The target is a bacterial plasmid stabilization protein, or possibly one domain of it. The site of interest runs along a short strand near its N-terminus, through the following helix and loop, and onto a second helix.

Target sequence: MPYSIIYKLSAAKALREVHPADRKRIARAIEALAVTPRSPGAIQLAGGEGELRIRVGDYRIVSHIDDGTVLVLVLRIEHRVEAAPTSGARES

The binder is an antibody Fv, which starts as: VH: EVQLVQSGAEVKKPGSSVKVSCKASGGTVSSYIDSWVRQAPGQGLEWMGVITPGSGETNYAQKFQGRVTITADESTSTAYMELSSLRSEDTAVYYCARLQLLGNFRESWGQGTLVTVSS VL: NFMLTQPHSVSESPGKTVTISCTRSSGRIGNKWVQWYQQRPGSAPTTVIYENSDRASGVPDRFSGSIDSSSNSASLTISGLKTEDEADYYCQSEGDKDDSEVFGGGTKLTVL

Numbering is sequential along each chain rather than by an antibody scheme. Binder residues carry a VH or VL label, and unlabelled residues belong to the target. The site includes strand residues S4 to Y7, the charged side chains of K8, K13, R16, E17 and R23, and nonpolar ones such as L9, A12 and L15.

Every structure and outcome here is a computed prediction, with no laboratory measurement behind it. Each mutant is built on, and compared with, the best design so far, called the reference.

## VH E57N + VH T58R

VH E57 forms a salt bridge with K8, hydrogen bonds to the L9 backbone and rests against both residues. VH T58 only grazes L9. The mutant's predicted affinity for the target is far lower than the reference's.

No reliable pose emerges, so there are no new contacts to read. Trading an acid for an amide and adding an arginine near K8 plausibly spoils the charge match, though the two effects cannot be separated.

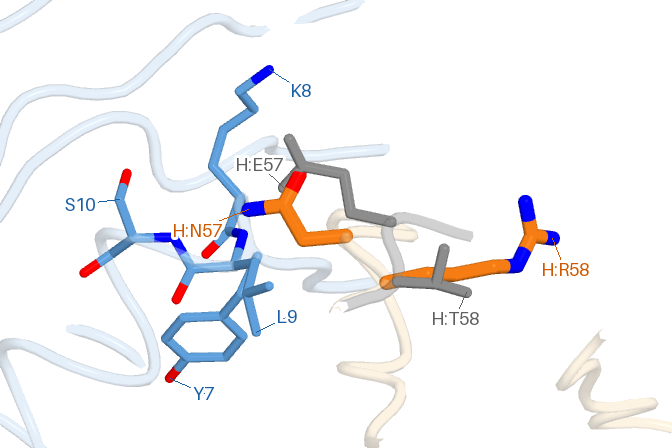
VH E57N + VH T58R laid onto the reference pose near Y7, K8, L9 and S10, with old side chains in gray, new ones in orange and target residues in blue. Here and below, any dashes link polar atoms that lie close in one sampled model; the text follows the consensus of the predictions, so the two can differ.

## VH P53A + VL E94L

VH P53 has no steady contact with the target. VL E94 forms salt bridges with K13 and R16 but sits close to the like-charged E17. So, this mutant versus the reference: it is predicted to bind far tighter, and both substitutions carry forward.

VL L94 lies against R16 and E17, while VH A53 just brushes I6. Elsewhere, VH S31 gains a hydrogen bond to the I5 backbone, VL W33 meets H19, and VL E51 meets P20. Leucine may relieve repulsion while covering the carbon stems of charged side chains, and losing proline may let CDR-H2 relax. Neither substitution can claim the gain alone.

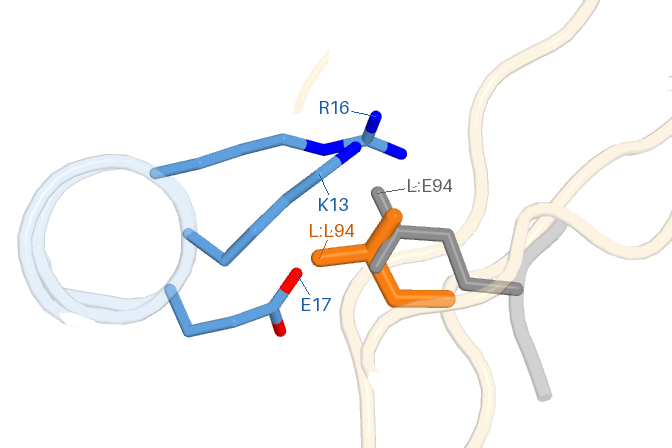
VL E94L beside K13, R16 and E17.

## VH F105A + VL W33D

Two aromatic residues are replaced. VH F105 rests on L15 and R23, while VL W33 touches E17 and H19 and hydrogen bonds to the backbone of R16 and E17. The predicted outcome for binding is a steep decline.

The mutant cannot be placed with confidence. Removing both ring systems probably strips away too much contact surface.

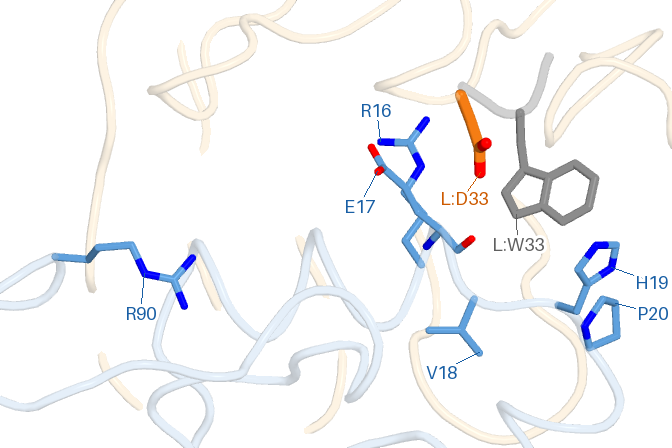
VL W33D beside the target stretch from R16 to P20.

## VH Q100N

VH Q100 sits in CDR-H3 and makes no consistent target contact. Benchmarked against the reference, the mutant ranks far lower for predicted binding.

There is no dependable pose, and the contacts do not explain the result. One possibility is that glutamine helps shape the loop in a way the shorter asparagine cannot.

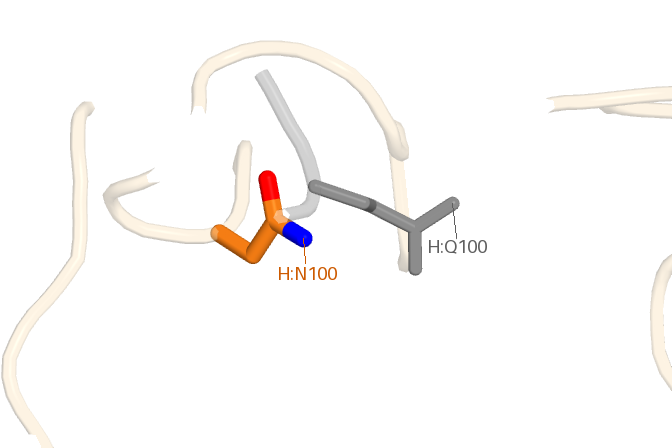
VH Q100N, with no target residue close enough to draw.

## VH I33M + VH F105A

VH I33, in CDR-H1, leans on K13, and VH F105 covers L15 and R23. Predicted affinity is lower than the reference's.

VH M33 reaches A12 and R16, but VH A105 scarcely meets R23. VH G103 gains a backbone hydrogen bond to R23, while three contacts disappear: VH S30 with I5, VH V50 with L9, and the VL W33 bond to the E17 backbone. Uncovering L15 is a likely cost, although methionine may contribute too.

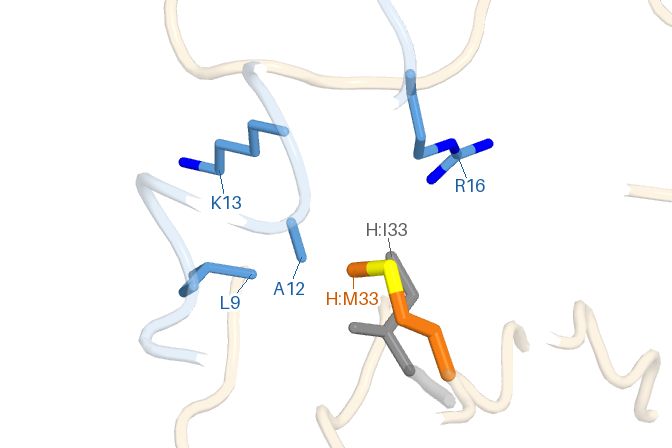
VH I33M among L9, A12, K13 and R16.

## VL W33E + VL D99N

VL W33 holds the backbone of R16 and E17 and touches H19, while VL D99 lies against K13. Set against the reference, this mutant is expected to bind far more weakly.

Its placement is uncertain. Glutamate offers neither tryptophan's flat surface nor its hydrogen bond donor, and it may repel E17. The share due to VL D99N is unknown.

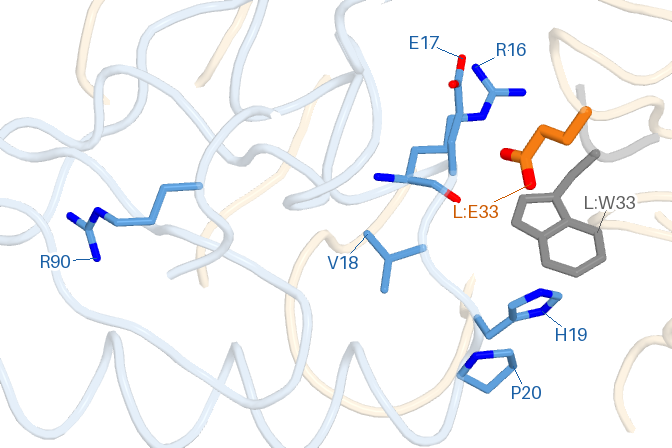
VL W33E near R16, E17, V18, H19 and P20.

## VL L94N

A single change is made in CDR-L3, where VL L94 rests against R16 and E17. The computed outcome for binding is a decline.

VL N94 only skims R16. VH S31 picks up Y7 and VH I33 picks up A12, but VH V50 loses L9, and VL D99 now sits near the like-charged E17. The polar amide seems a poor replacement for leucine's nonpolar surface.

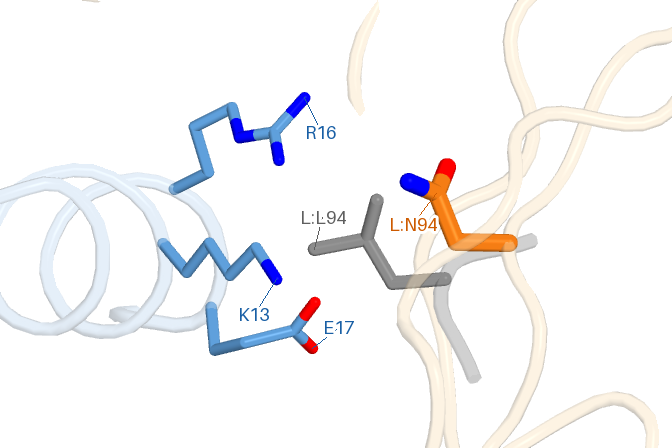
VL L94N beside K13, R16 and E17.

## VH S30F + VH G54M

VH S30 hydrogen bonds to the I5 backbone, and VH G54 lightly touches I6. Compared with the reference, the mutant ranks far lower for predicted binding.

No trustworthy pose results. Phenylalanine lacks serine's hydroxyl, and two bulky side chains may crowd the close approach to the target's strand.

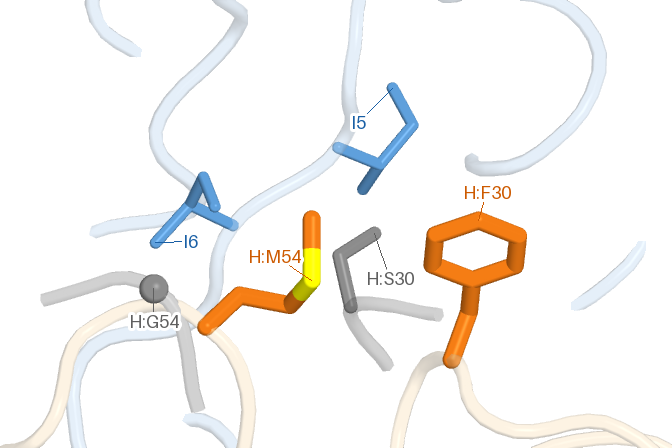
VH S30F + VH G54M next to I5 and I6.

## VH T52S + VL L94Y

VH T52, in CDR-H2, sits against Y7, and VL L94 against R16 and E17. Predicted affinity is similar to that of the reference, which stays in place.

VH S52 hydrogen bonds to the Y7 backbone and touches L9, while VL Y94 keeps only R16. VL D99 gains a salt bridge with R16 but approaches E17. VL W33 loses its bond to the E17 backbone, and VL E51 leaves P20. The substitutions could each be neutral, or they could cancel.

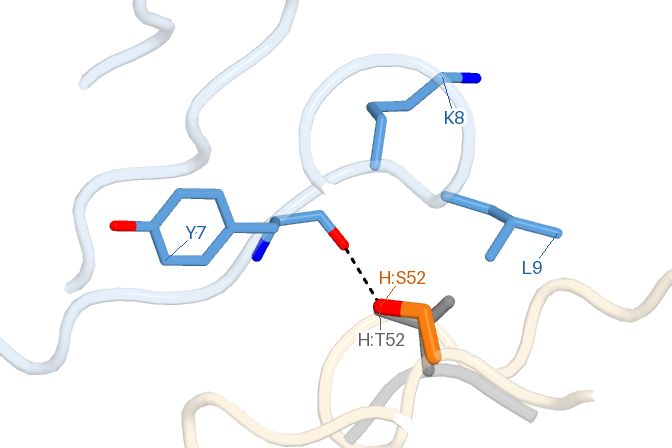
VH T52S beside Y7, K8 and L9.

## VH E57Y

VH E57 pairs with K8, touches L9 and hydrogen bonds to the L9 backbone. So, tyrosine versus the reference: the mutant is predicted to bind far more weakly.

Again there is no reliable pose, but this time the loss traces to one position. A carboxylate can both attract lysine and accept a backbone hydrogen bond, a double role that a bulky, neutral ring probably cannot fill.

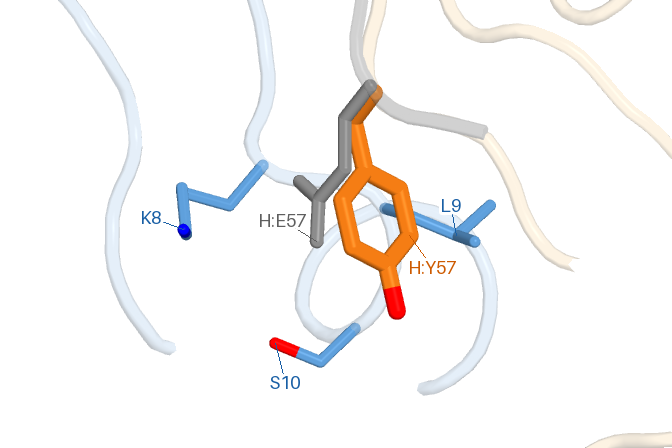
VH E57Y laid onto the reference pose near K8, L9 and S10.

## VH F105D + VL S93Q

Both CDR3 loops change: VH F105 contacts L15 and R23, while VL S93 has no regular target partner. The modelled outcome for binding is a decline.

Neither new residue makes a lasting contact. Aspartate could in principle pair with R23, but no salt bridge appears. Lost nonpolar packing is the likeliest explanation, though an indirect effect of VL S93Q remains possible.

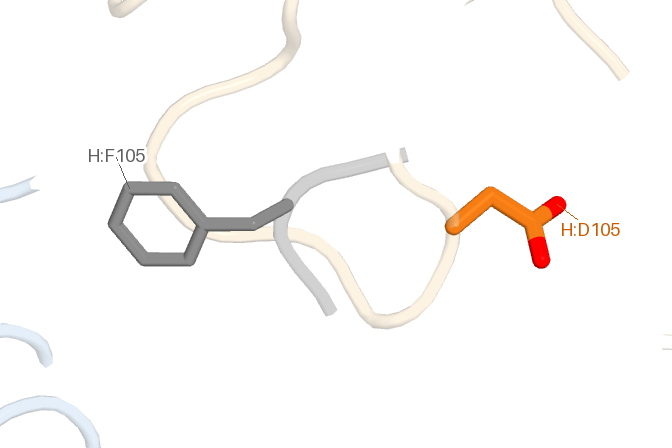
VH F105D with the reference binder laid onto the new pose, and no target residue close enough to draw.

## VL G30Q + VL L94N

VL G30, in CDR-L1, has no steady target contact, and VL L94 covers R16 and E17. Benchmarked against the reference, the mutant ranks lower for predicted binding.

VL Q30 finds no partner, while VL N94 hydrogen bonds to E17. VH S31 and VH I33 again gain Y7 and A12, and VL E51 loses P20. The result echoes VL L94N alone, suggesting that a hydrogen bond does not repay the lost packing.

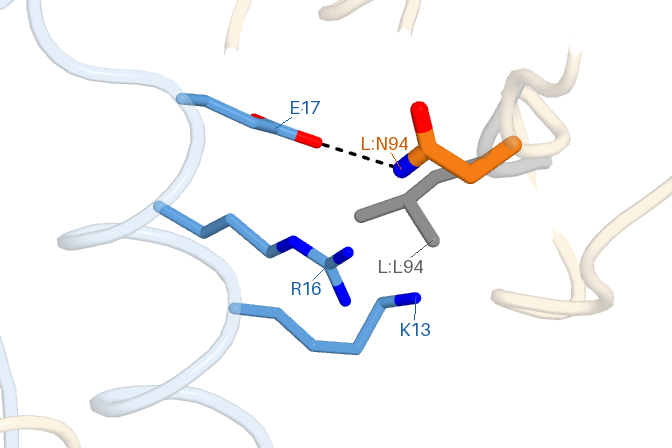
VL L94N with K13, R16 and E17.

## VH E57L + VL E51W

VH E57 engages K8 and L9. VL E51, in CDR-L2, forms a salt bridge with R23 and touches P20. Predicted affinity is far lower than the reference's.

The mutant has no convincing placement. Two charge pairs become impossible at once, which probably explains the drop, but the cost of VL E51W alone is unknown.

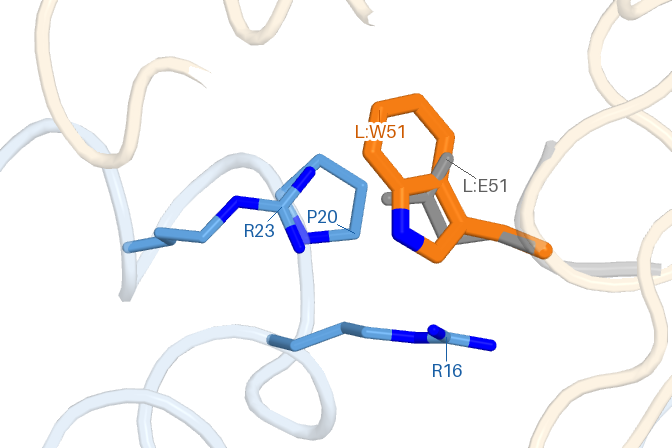
VL E51W laid onto the reference pose near R16, P20 and R23.

## VL L94F

Phenylalanine replaces VL L94, which lies against R16 and E17. Next to the reference, this mutant is expected to bind more weakly.

VL F94 keeps R16 but loses E17. VH I33 gains A12 and VL D99 pairs with R16, while VH V50 loses L9. Being nonpolar is apparently not enough here, as a flat ring seems to fit less well than branched leucine.

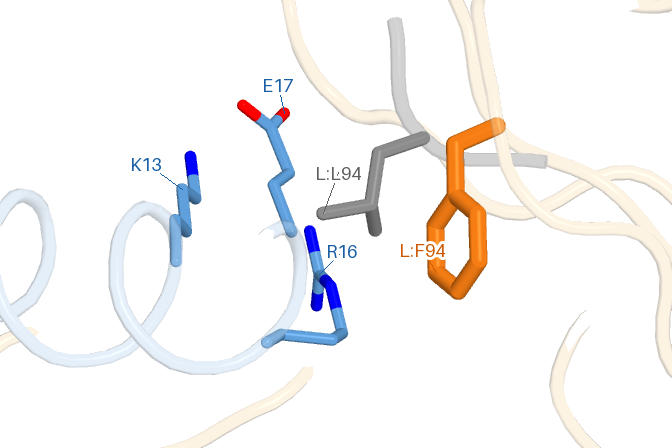
VL L94F beside K13, R16 and E17.

## VH T52S

One methyl group is removed from VH T52, the residue resting against Y7. The predicted outcome for binding is an improvement, and this mutant becomes the reference.

VH S52 hydrogen bonds to the Y7 backbone and nestles against L9. The smaller side chain probably lets the hydroxyl reach the strand. In hindsight, VL L94Y likely cancelled this benefit when the two came together.

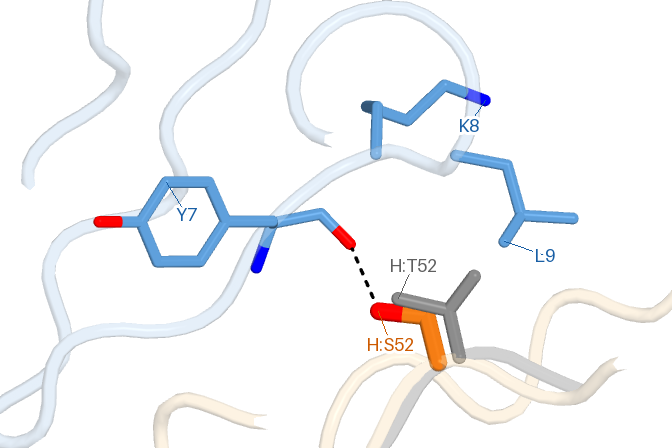
VH T52S with Y7, K8 and L9.

## VL W33D + VL D99N

In the current reference, VL W33 lies along E17, V18, H19 and P20 and hydrogen bonds to the backbone of E17 and V18. VL D99 touches L9. Against this reference, the mutant ranks far lower for predicted binding.

VL D33 makes a backbone hydrogen bond with E17 but brings a like charge close to it. VL N99 touches K13 and forms a backbone hydrogen bond with it, while VL L94 loses K13. A close approach of like charges, VH R106 and R23, also disappears. Losing tryptophan's broad contact probably outweighs the gains, though the substitutions are not tested separately.

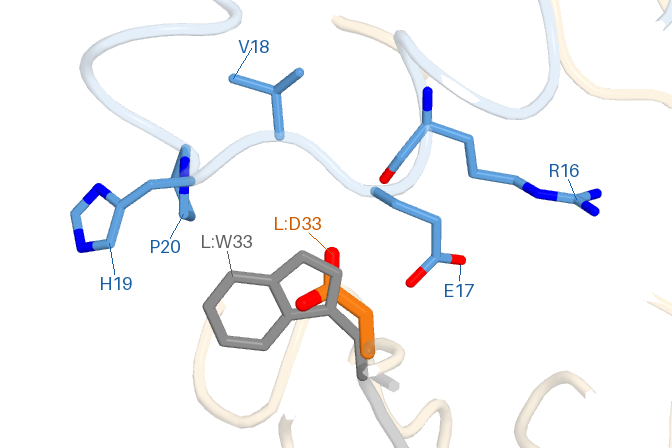
VL W33D near R16, E17, V18, H19 and P20.

## The resulting design

The best design carries VH T52S + VH P53A + VL E94L and is predicted to bind far better than the starting antibody, with a confidently modelled interface.

Its sequence is: VH: EVQLVQSGAEVKKPGSSVKVSCKASGGTVSSYIDSWVRQAPGQGLEWMGVISAGSGETNYAQKFQGRVTITADESTSTAYMELSSLRSEDTAVYYCARLQLLGNFRESWGQGTLVTVSS VL: NFMLTQPHSVSESPGKTVTISCTRSSGRIGNKWVQWYQQRPGSAPTTVIYENSDRASGVPDRFSGSIDSSSNSASLTISGLKTEDEADYYCQSLGDKDDSEVFGGGTKLTVL

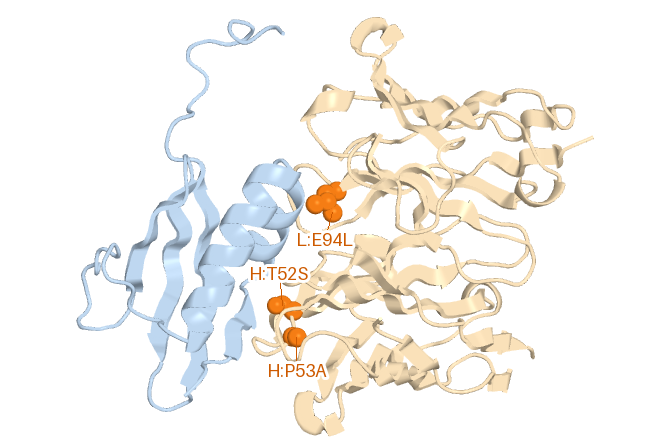
The whole final complex, with the target in pale blue, the binder in pale orange and side chains that differ from the start as orange spheres.

## What this target wants

Along the strand, the predictions favor small hydroxyl side chains that reach the target's backbone: VH S30 and VH S31 at I5, and VH S52 and VH S55 at Y7. Of these, only VH S52 is tested on its own. Beside them, they favor an acid, VH E57, to engage K8 and the L9 backbone.

Over the helices and the loop between them, they favor well-fitted nonpolar surface. VL L94 covers K13, R16 and E17, and does better than asparagine, phenylalanine and apparently tyrosine. The aromatic VH F105 covers L15, R16 and R23, and VL W33 spans E17 to P20. Every mutant lacking either ring fares worse, though each also carries a second substitution. Salt bridges from VL K32 to E17, VL E51 to R23 and VL E101 to R16 surround this packing.

The predictions argue against removing the charge of VH E57, swapping the interface aromatics for small or acidic residues, and adding bulk beside the strand. They also favor keeping VH Q100, where even a conservative change away from the target is computed to cost a great deal.